The target is a bacterial Rieske (2Fe-2S) domain-containing protein.

Target sequence: MPEFVKVMKTYDILPGEIKSFDVEGEVIAICHINGNFYAIKDECSHMAYPLSDGSLDGEIITCAWHGAKFNVKTGDVLSMPAVVPIETYQLKIEGENVYVLIEL

Starting minibinder sequence: SPERMEERARKVAPLLERLLEILEERGMEQKARFTRWMIDATRNGHPAFLIIPNILGNSLRRIADPEVREVYDQIAALYQ

Folding the sequences together gives this model.
Amino acid sequence: MPEFVKVMKTYDILPGEIKSFDVEGEVIAICHINGNFYAIKDECSHMAYPLSDGSLDGEIITCAWHGAKFNVKTGDVLSMPAVVPIETYQLKIEGENVYVLIEL
Amino acid sequence: SPERMEERARKVAPLLERLLEILEERGMEQKARFTRWMIDATRNGHPAFLIIPNILGNSLRRIADPEVREVYDQIAALYQ
Repeated sequence: MPEFVKVMKTYDILPGEIKSFDVEGEVIAICHINGNFYAIKDECSHMAYPLSDGSLDGEIITCAWHGAKFNVKTGDVLSMPAVVPIETYQLKIEGENVYVLIEL
Repeated sequence: SPERMEERARKVAPLLERLLEILEERGMEQKARFTRWMIDATRNGHPAFLIIPNILGNSLRRIADPEVREVYDQIAALYQ
């Protein structure tokens, strides 16, 4: 049953930052981009390296290991060596609280 | 062999469609969207087709729903 799980406060991640959270066994990276938040699986689809260790340039996250690029809004692959998109998660913000939808 | 790969693609497609239906019925939109990508990948001959059980196994690993598990097991069996 899908459930929203509180993960953080909106001010825990500054614009341009990426942080990793273990949410009921799902390791999720949350990105802050110009006042908007996006949640992605914190695992590069190429070699499982944590995407939270990478760099964020607008909507584009670059894996630190082999430079695979993904769109954080859609999860789409934007460059090799990745060929499979990353999973994305729905967020809900209520006041200062950020929740992630976990599908179990 | 090419014949075995064609047979697998033909058999996996309806199972992926069934998985998609179950996920949508359960309100699992995030998993459904990822499954829809796999359906399109299979239709278009994308390399991910070769490792569907690995990709879906990782994606669905924490889902206990018995219908989801049953369909996943049927998909995985096509690759053994």

Every structure and every effect on binding described here is a computer prediction, not a measurement.

## Trial 1

Q: What do the binder substitutions F34Y, R61A and I63R do? F34, on helix 2, rests against target V84, P85 and E87. In a binder loop, R61 sits near target K41, a like charge, and I63 touches target L104.

A: Computed binding goes down, so the starting sequence remains the working design, the base for further changes. Y34 hydrogen-bonds to the target's P85 backbone but leaves V84, and neither A61 nor R63 finds a steady partner. Lost nonpolar contact may outweigh any relief from charge repulsion.

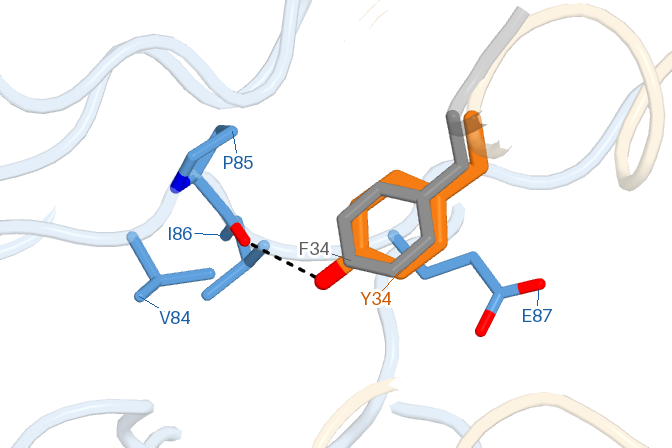
F34Y beside target V84, P85 and E87, with the old side chain gray, the new one orange and target residues blue. The close-ups each come from a single predicted structure, whose polar contacts are dashed; the text goes by what most predictions agree on, which may be fewer bonds.

## Trial 2

Q: How about M28Q, Q30M and R62Y? Loop residue M28 touches target E103 and L104, and R62 meets target E24, G25 and E26. Q30, on helix 2, hydrogen-bonds to the target backbone at Q90 and L101.

A: Computed binding goes far down, and the set is dropped. The binder cannot be placed reliably, so no new contacts explain why, though methionine cannot make glutamine's side-chain hydrogen bonds.

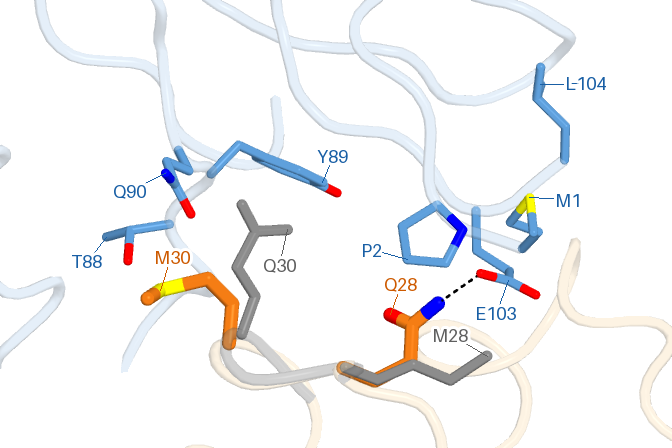
Q30M and M28Q with target Y89, Q90, E103 and L104.

## Trial 3

Q: What happens with M28F, N58S and R62V? M28 lies against target E103 and L104, N58 on helix 3 hydrogen-bonds to target E43, and R62 runs along target E24 to E26.

A: Computed binding goes up, and all three join the working design. F28 extends its reach to target M1 and P2. S58 holds target E43 and adds a backbone hydrogen bond to K41, while V62 trades target E24 for L104. Better nonpolar coverage of the target's chain ends is a plausible reason, though no substitution is tested alone.

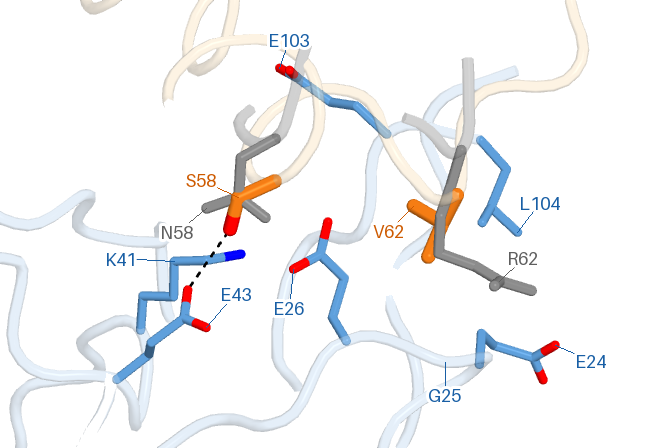
R62V and N58S with target G25, E26, K41, E43 and L104.

## Trial 4

Q: What follows from R33H, F34L and S58D? R33, on helix 2, hydrogen-bonds to target T88, F34 contacts target V84 and E87, and S58 bonds to target K41 and E43.

A: They send computed binding sharply down and are discarded. The predicted arrangement is too uncertain to read, but an aspartate next to target E43 could well be repelled.

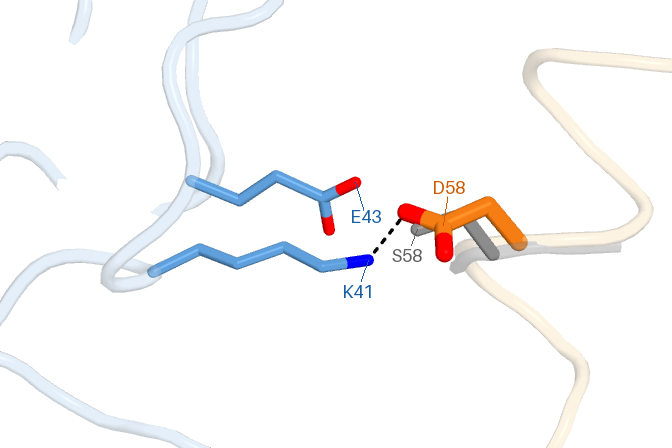
S58D near target K41 and E43.

## Trial 5

Q: How does helix 2 respond to E29K, Q30N and F34H? E29 bonds through its backbone to target E103, Q30 reaches target Y89, Q90 and L101, and F34 leans on target V84 and E87.

A: Computed binding goes down, leaving the working design unchanged. K29 keeps the backbone bond, but N30 retains only target E103 and H34 only target E87. Asparagine is probably too short to span glutamine's distance, and histidine may be too polar for target V84.

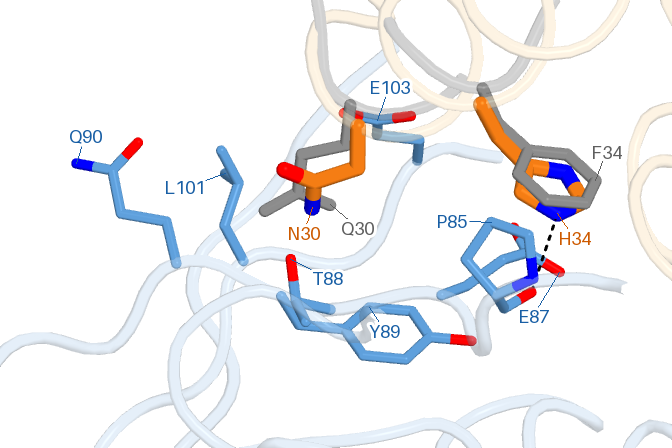
Q30N and F34H with target E87, Y89, Q90, L101 and E103.

## Trial 6

Q: What about R26P, F34Y and S59T? R26, on helix 1, grazes target P2. F34 touches target V84 and E87, and S59 on helix 3 hydrogen-bonds to that same glutamate.

A: Computed binding goes a long way down, and none is kept. Y34 again exchanges target V84 for P85, T59 still bonds to target E87, and P26 has no stable contact. Binder F28 loses target M1 and P2, perhaps because proline distorts the helix just before it.

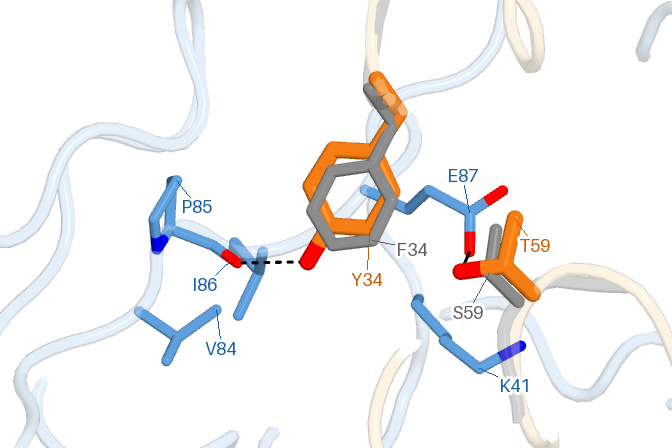
F34Y and S59T beside target V84, P85 and E87.

## Trial 7

Q: Where do I63V, A64R and I75V lead? I63 now only brushes target E103 and L104. Neither its loop neighbor A64 nor I75, on helix 4, has a steady target partner.

A: Up goes computed binding, and the working design takes all three. V63 settles against target L104, R64 skims it, and V75 stays out of contact. Binder F34 also regains target P85. The loop may fit the target's end better, but these small shifts do not identify a cause.

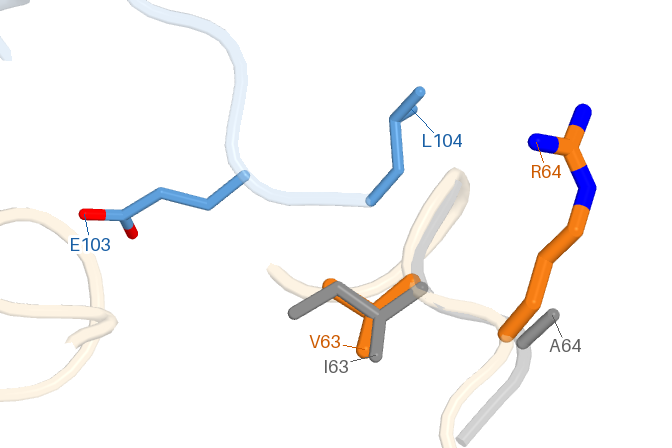
I63V and A64R next to target E103 and L104.

## Trial 8

Q: What is the effect of E29Y, Q30R and F34M? E29 bonds to target E103, Q30 to the target's Q90 and L101 backbone, and F34 covers target V84, P85 and E87.

A: Computed binding goes down, so the trio is set aside. Y29 touches target P2, and M34 misses target P85. R30 gives up the Q90 and L101 bonds for salt bridges to target E26 and E87, while binder K31 loses its own bridge to E87. The arginine may simply be competing with its neighbor.

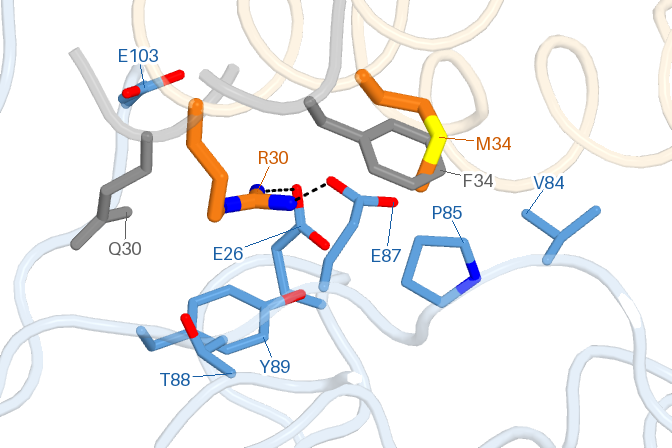
Q30R and F34M among target E26, V84, P85, E87 and Y89.

## Trial 9

Q: How do K31E, R61H and D65E fare? K31, on helix 2, forms salt bridges with target E26 and E87. In the loop, R61 is close to target K41 and D65 grazes target L104.

A: Computed binding goes steeply down, and the working design stands. No trustworthy complex emerges. Reversing a positive charge between target glutamates is the likeliest cause, although the other substitutions may contribute.

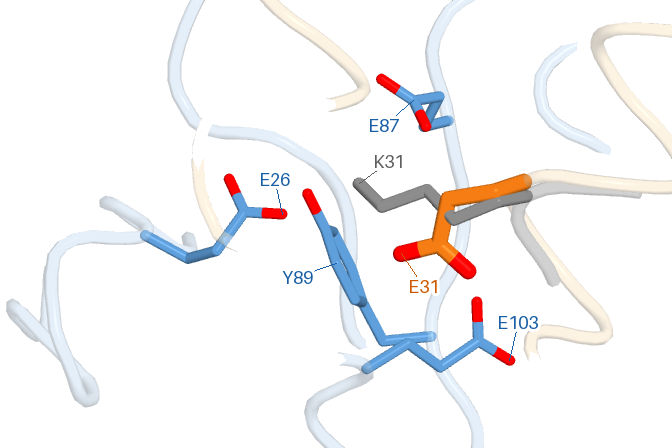
K31E, laid onto the earlier design's pose, with target E26, E87, Y89 and E103.

## Trial 10

Q: What comes of E29D, S58D and V63Y? E29 makes a backbone bond to target E103, S58 hydrogen-bonds to target K41 and E43, and V63 sits against target L104.

A: This combination takes computed binding far down and is not kept. D29 and Y63 preserve the old contacts, but D58 replaces the hydrogen bond to target E43 with a close approach of negative charges. That repulsion would also fit trial 4.

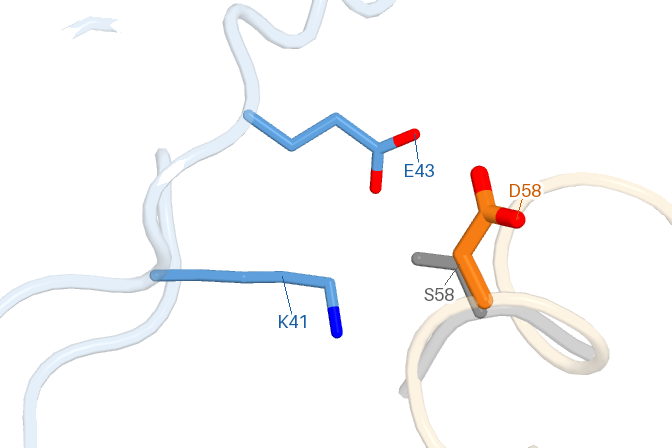
S58D alongside target K41 and E43.

## Trial 11

Q: What happens with I51R and N54E on helix 3, plus Y79P near the binder's end? None of the old residues contacts the target consistently.

A: Computed binding goes up, and all three are carried forward. R51 lightly touches the target's S45 and H46, while E54 and P79 have no steady partner there. The contacts do not explain the gain.

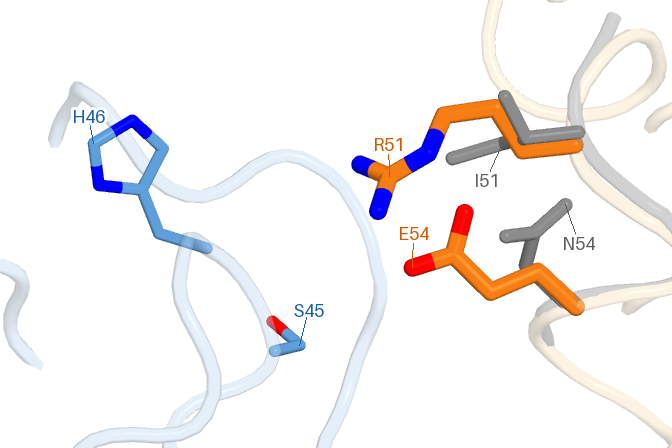
I51R and N54E with the target's S45 and H46.

## Trial 12

Q: And Q30M, S59Y and V63N? Q30 hydrogen-bonds to the target backbone at Q90 and L101, S59 bonds to target E87, and V63 touches target L104.

A: Computed binding goes down heavily, and the changes are discarded. M30 occupies glutamine's place without its side-chain bonds, and Y59 merely brushes target K41 and E87. N63 adds a bond to the target's E103 backbone, but binder K31 loses its bridge to target E26. Nonpolar bulk seems a poor replacement for the lost hydrogen bonds.

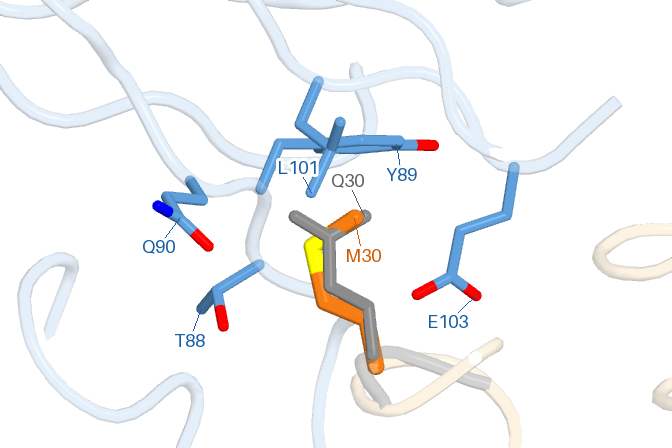
Q30M among target Y89, Q90, L101 and E103.

## Trial 13

Q: What do E29Q, Q30E and V63T do, each keeping roughly the same shape? E29 bonds to target E103, Q30 to target Q90 and L101, and V63 rests on target L104.

A: They bring computed binding down, so the working design stays. Q29 keeps its backbone bond and T63 gains one to the target's E103 backbone, but E30 turns to target T88. Glutamate lacks the amide's hydrogen-bond donor, which may be why it leaves the old site.

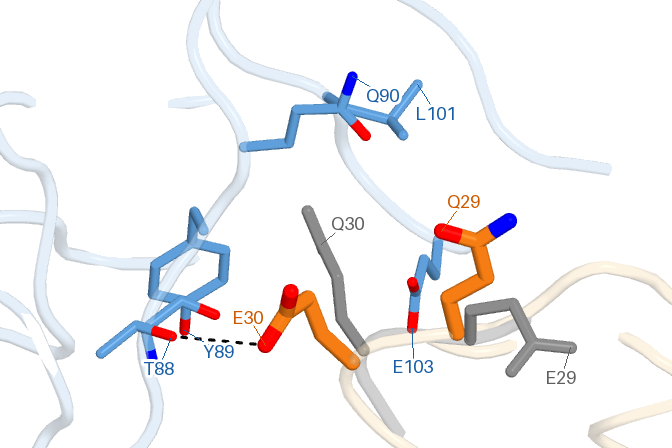
Q30E and E29Q with target T88, Q90, L101 and E103.

## Trial 14

Q: How do Q30W, S59N and R64I play out? Q30 fits against target Y89, L101 and E103, and S59 bonds to target E87. R64 by now forms a salt bridge with target E24 and contacts L104.

A: Computed binding goes far down, and none survives. With the binder's placement uncertain, the cause is a guess: tryptophan may crowd the glutamine site, and isoleucine cannot form a salt bridge.

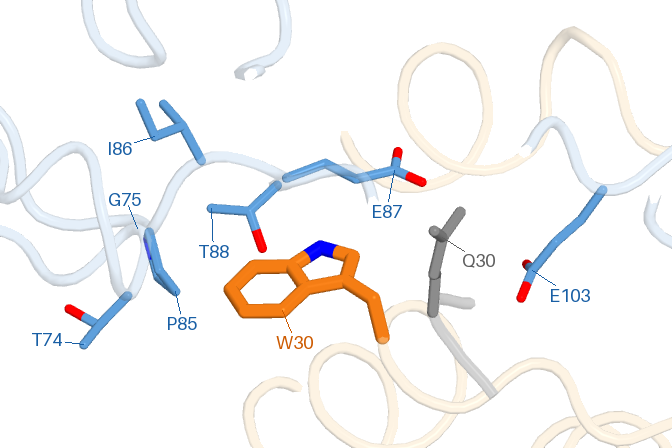
Q30W with target P85, E87, T88 and E103.

## Trial 15

Q: What about E29L, F34A and V63W? E29 holds target E103 through its backbone, F34 lies across target V84, P85 and E87, and V63 meets target L104.

A: The result is a large step down in computed binding, and the set is dropped. There is no dependable arrangement to inspect. Removing the ring at binder position 34 plausibly uncovers a nonpolar patch, though the bulky W63 could also matter.

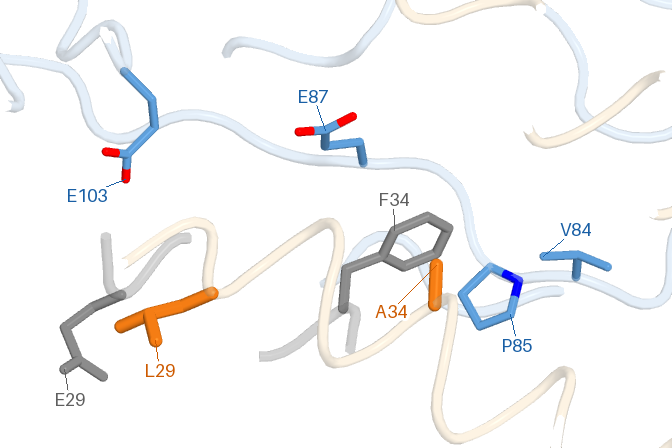
F34A and E29L with target V84, P85, E87 and E103.

## Trial 16

Q: What follows from H46G, S59N and R64Y? The binder's own H46, in a loop, touches target V83. S59 bonds to target E87, and R64 engages target E24 and L104.

A: Computed binding goes sharply down, and the working design is unchanged. The prediction gives no reliable contacts. As in trial 14, S59N arrives with the loss of R64, so their effects cannot be separated.

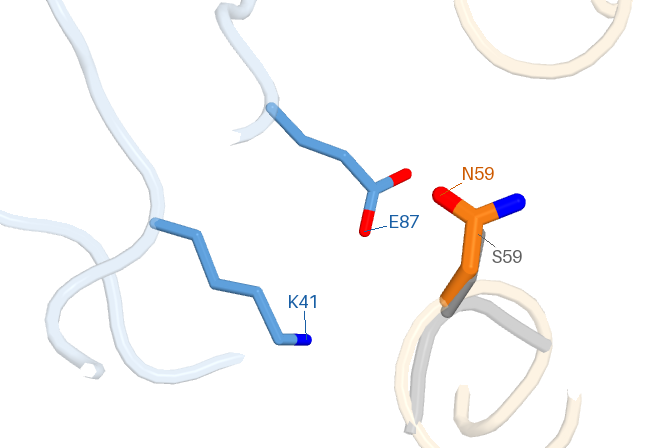
S59N, laid onto the earlier design's pose, near target K41 and E87.

## Trial 17

Q: Where do F28Y, S58N and V62H lead? F28 lies against target M1, P2, E103 and L104. S58 bonds to target K41 and E43, and V62 contacts target G25, E26 and L104.

A: Computed binding goes down by a wide margin, and nothing is kept. N58 preserves its position's bonds, while Y28 adds hydrogen bonds to the target backbone at M1 and L104, and H62 at G25. However, H62 leaves target L104, and binder K31 loses target E26. The new bonds may not repay the cost of taking polar groups out of water.

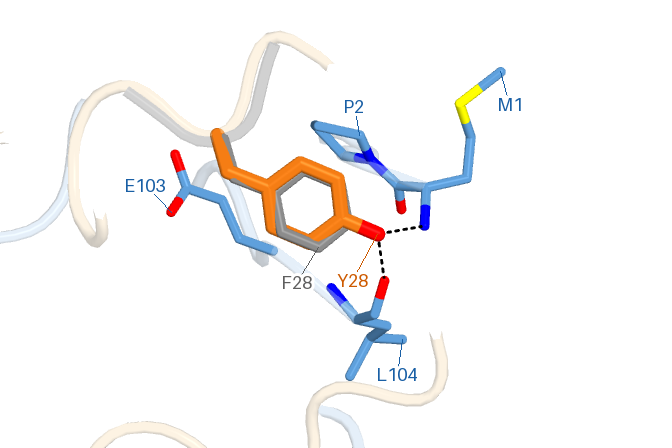
F28Y beside target M1, P2, E103 and L104.

## Trial 18

Q: What if F28Y and V62H come with N44D instead? F28 touches both ends of the target chain and V62 meets target G25, E26 and L104. N44, on helix 2, has no regular target contact.

A: Again computed binding goes far down, and the set is rejected. Y28 and H62 repeat their contacts from trial 17, and D44 finds no partner. Suspicion falls on the shared pair, without singling out either member.

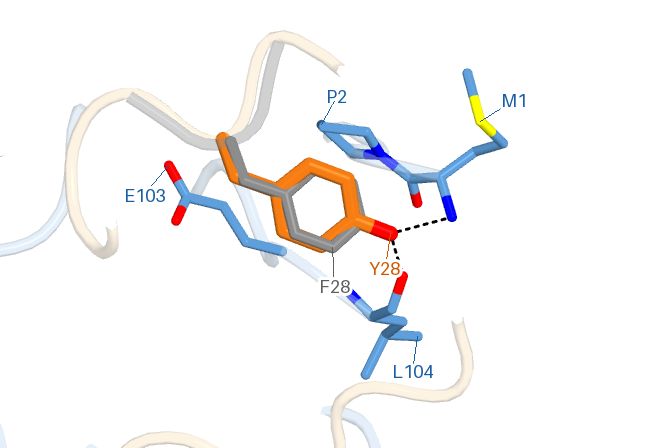
F28Y with the target's terminal residues M1, P2, E103 and L104.

## Trial 19

Q: How do F34I, A48R and V63N fare? F34 covers target V84, P85 and E87, A48 on helix 3 skims target V83 and V84, and V63 touches target L104.

A: Computed binding goes steeply down, and the working design stays. I34 shifts to target P85 and I86, R48 leans on target V83, and N63 bonds to the target's E103 backbone. Binder Q30, though unchanged, abandons target Y89, Q90 and L101 for T88, which suggests that helix 2 has slipped.

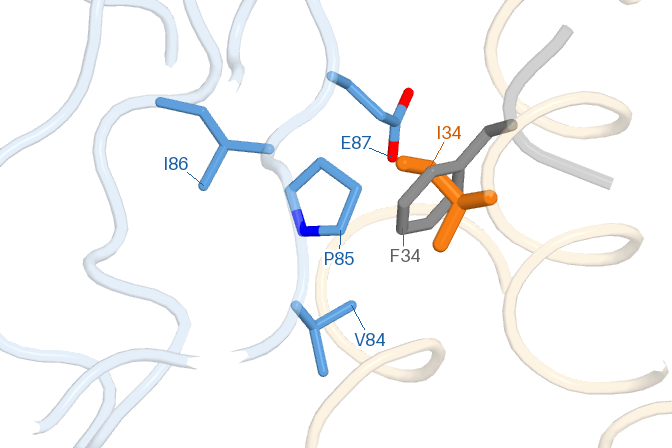
F34I against target V84, P85, I86 and E87.

## What the predictions favor

The best design is the working design from trial 11, carrying M28F, I51R, N54E, N58S, R62V, I63V, A64R, I75V and Y79P. Its computed binding is far above the start, and its interface is predicted with confidence.

Final sequence: SPERMEERARKVAPLLERLLEILEERGFEQKARFTRWMIDATRNGHPAFLRIPEILGSSLRVVRDPEVREVYDQVAALPQ

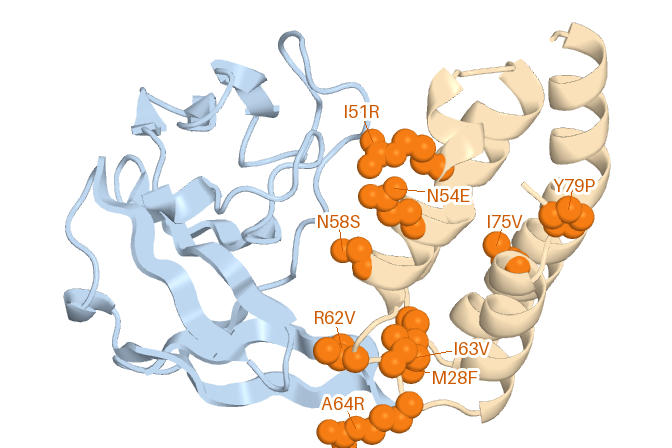
The final complex, with the target pale blue, the binder pale orange and side chains that differ from the start as orange spheres.

Since substitutions always come in groups, preferences at single positions are inferences. On binder helix 2, the predictions favor glutamine at 30 to hydrogen-bond with the target's Q90 and L101 backbone, lysine at 31 between target E26 and E87, and phenylalanine at 34, which joins W37 over target V84 and P85. Binder R33 bonds to target T88, while position 29 holds target E103 through its backbone.

Around that center, they favor nonpolar side chains near the target's chain ends: phenylalanine at 28 and valines at 62 and 63. Small serines at 58 and 59 suit target E43 and E87, and arginine at 64 pairs with target E24. Binder H46 and I55 cover target V83 and V84, respectively.

The predictions disfavor sets that put a negative charge at binder position 31 or 58, replace Q30 or F34, enlarge S59, or combine Y28 with H62. On this largely acidic surface, a new hydrogen bond or salt bridge often accompanies lower computed binding when established contacts are displaced.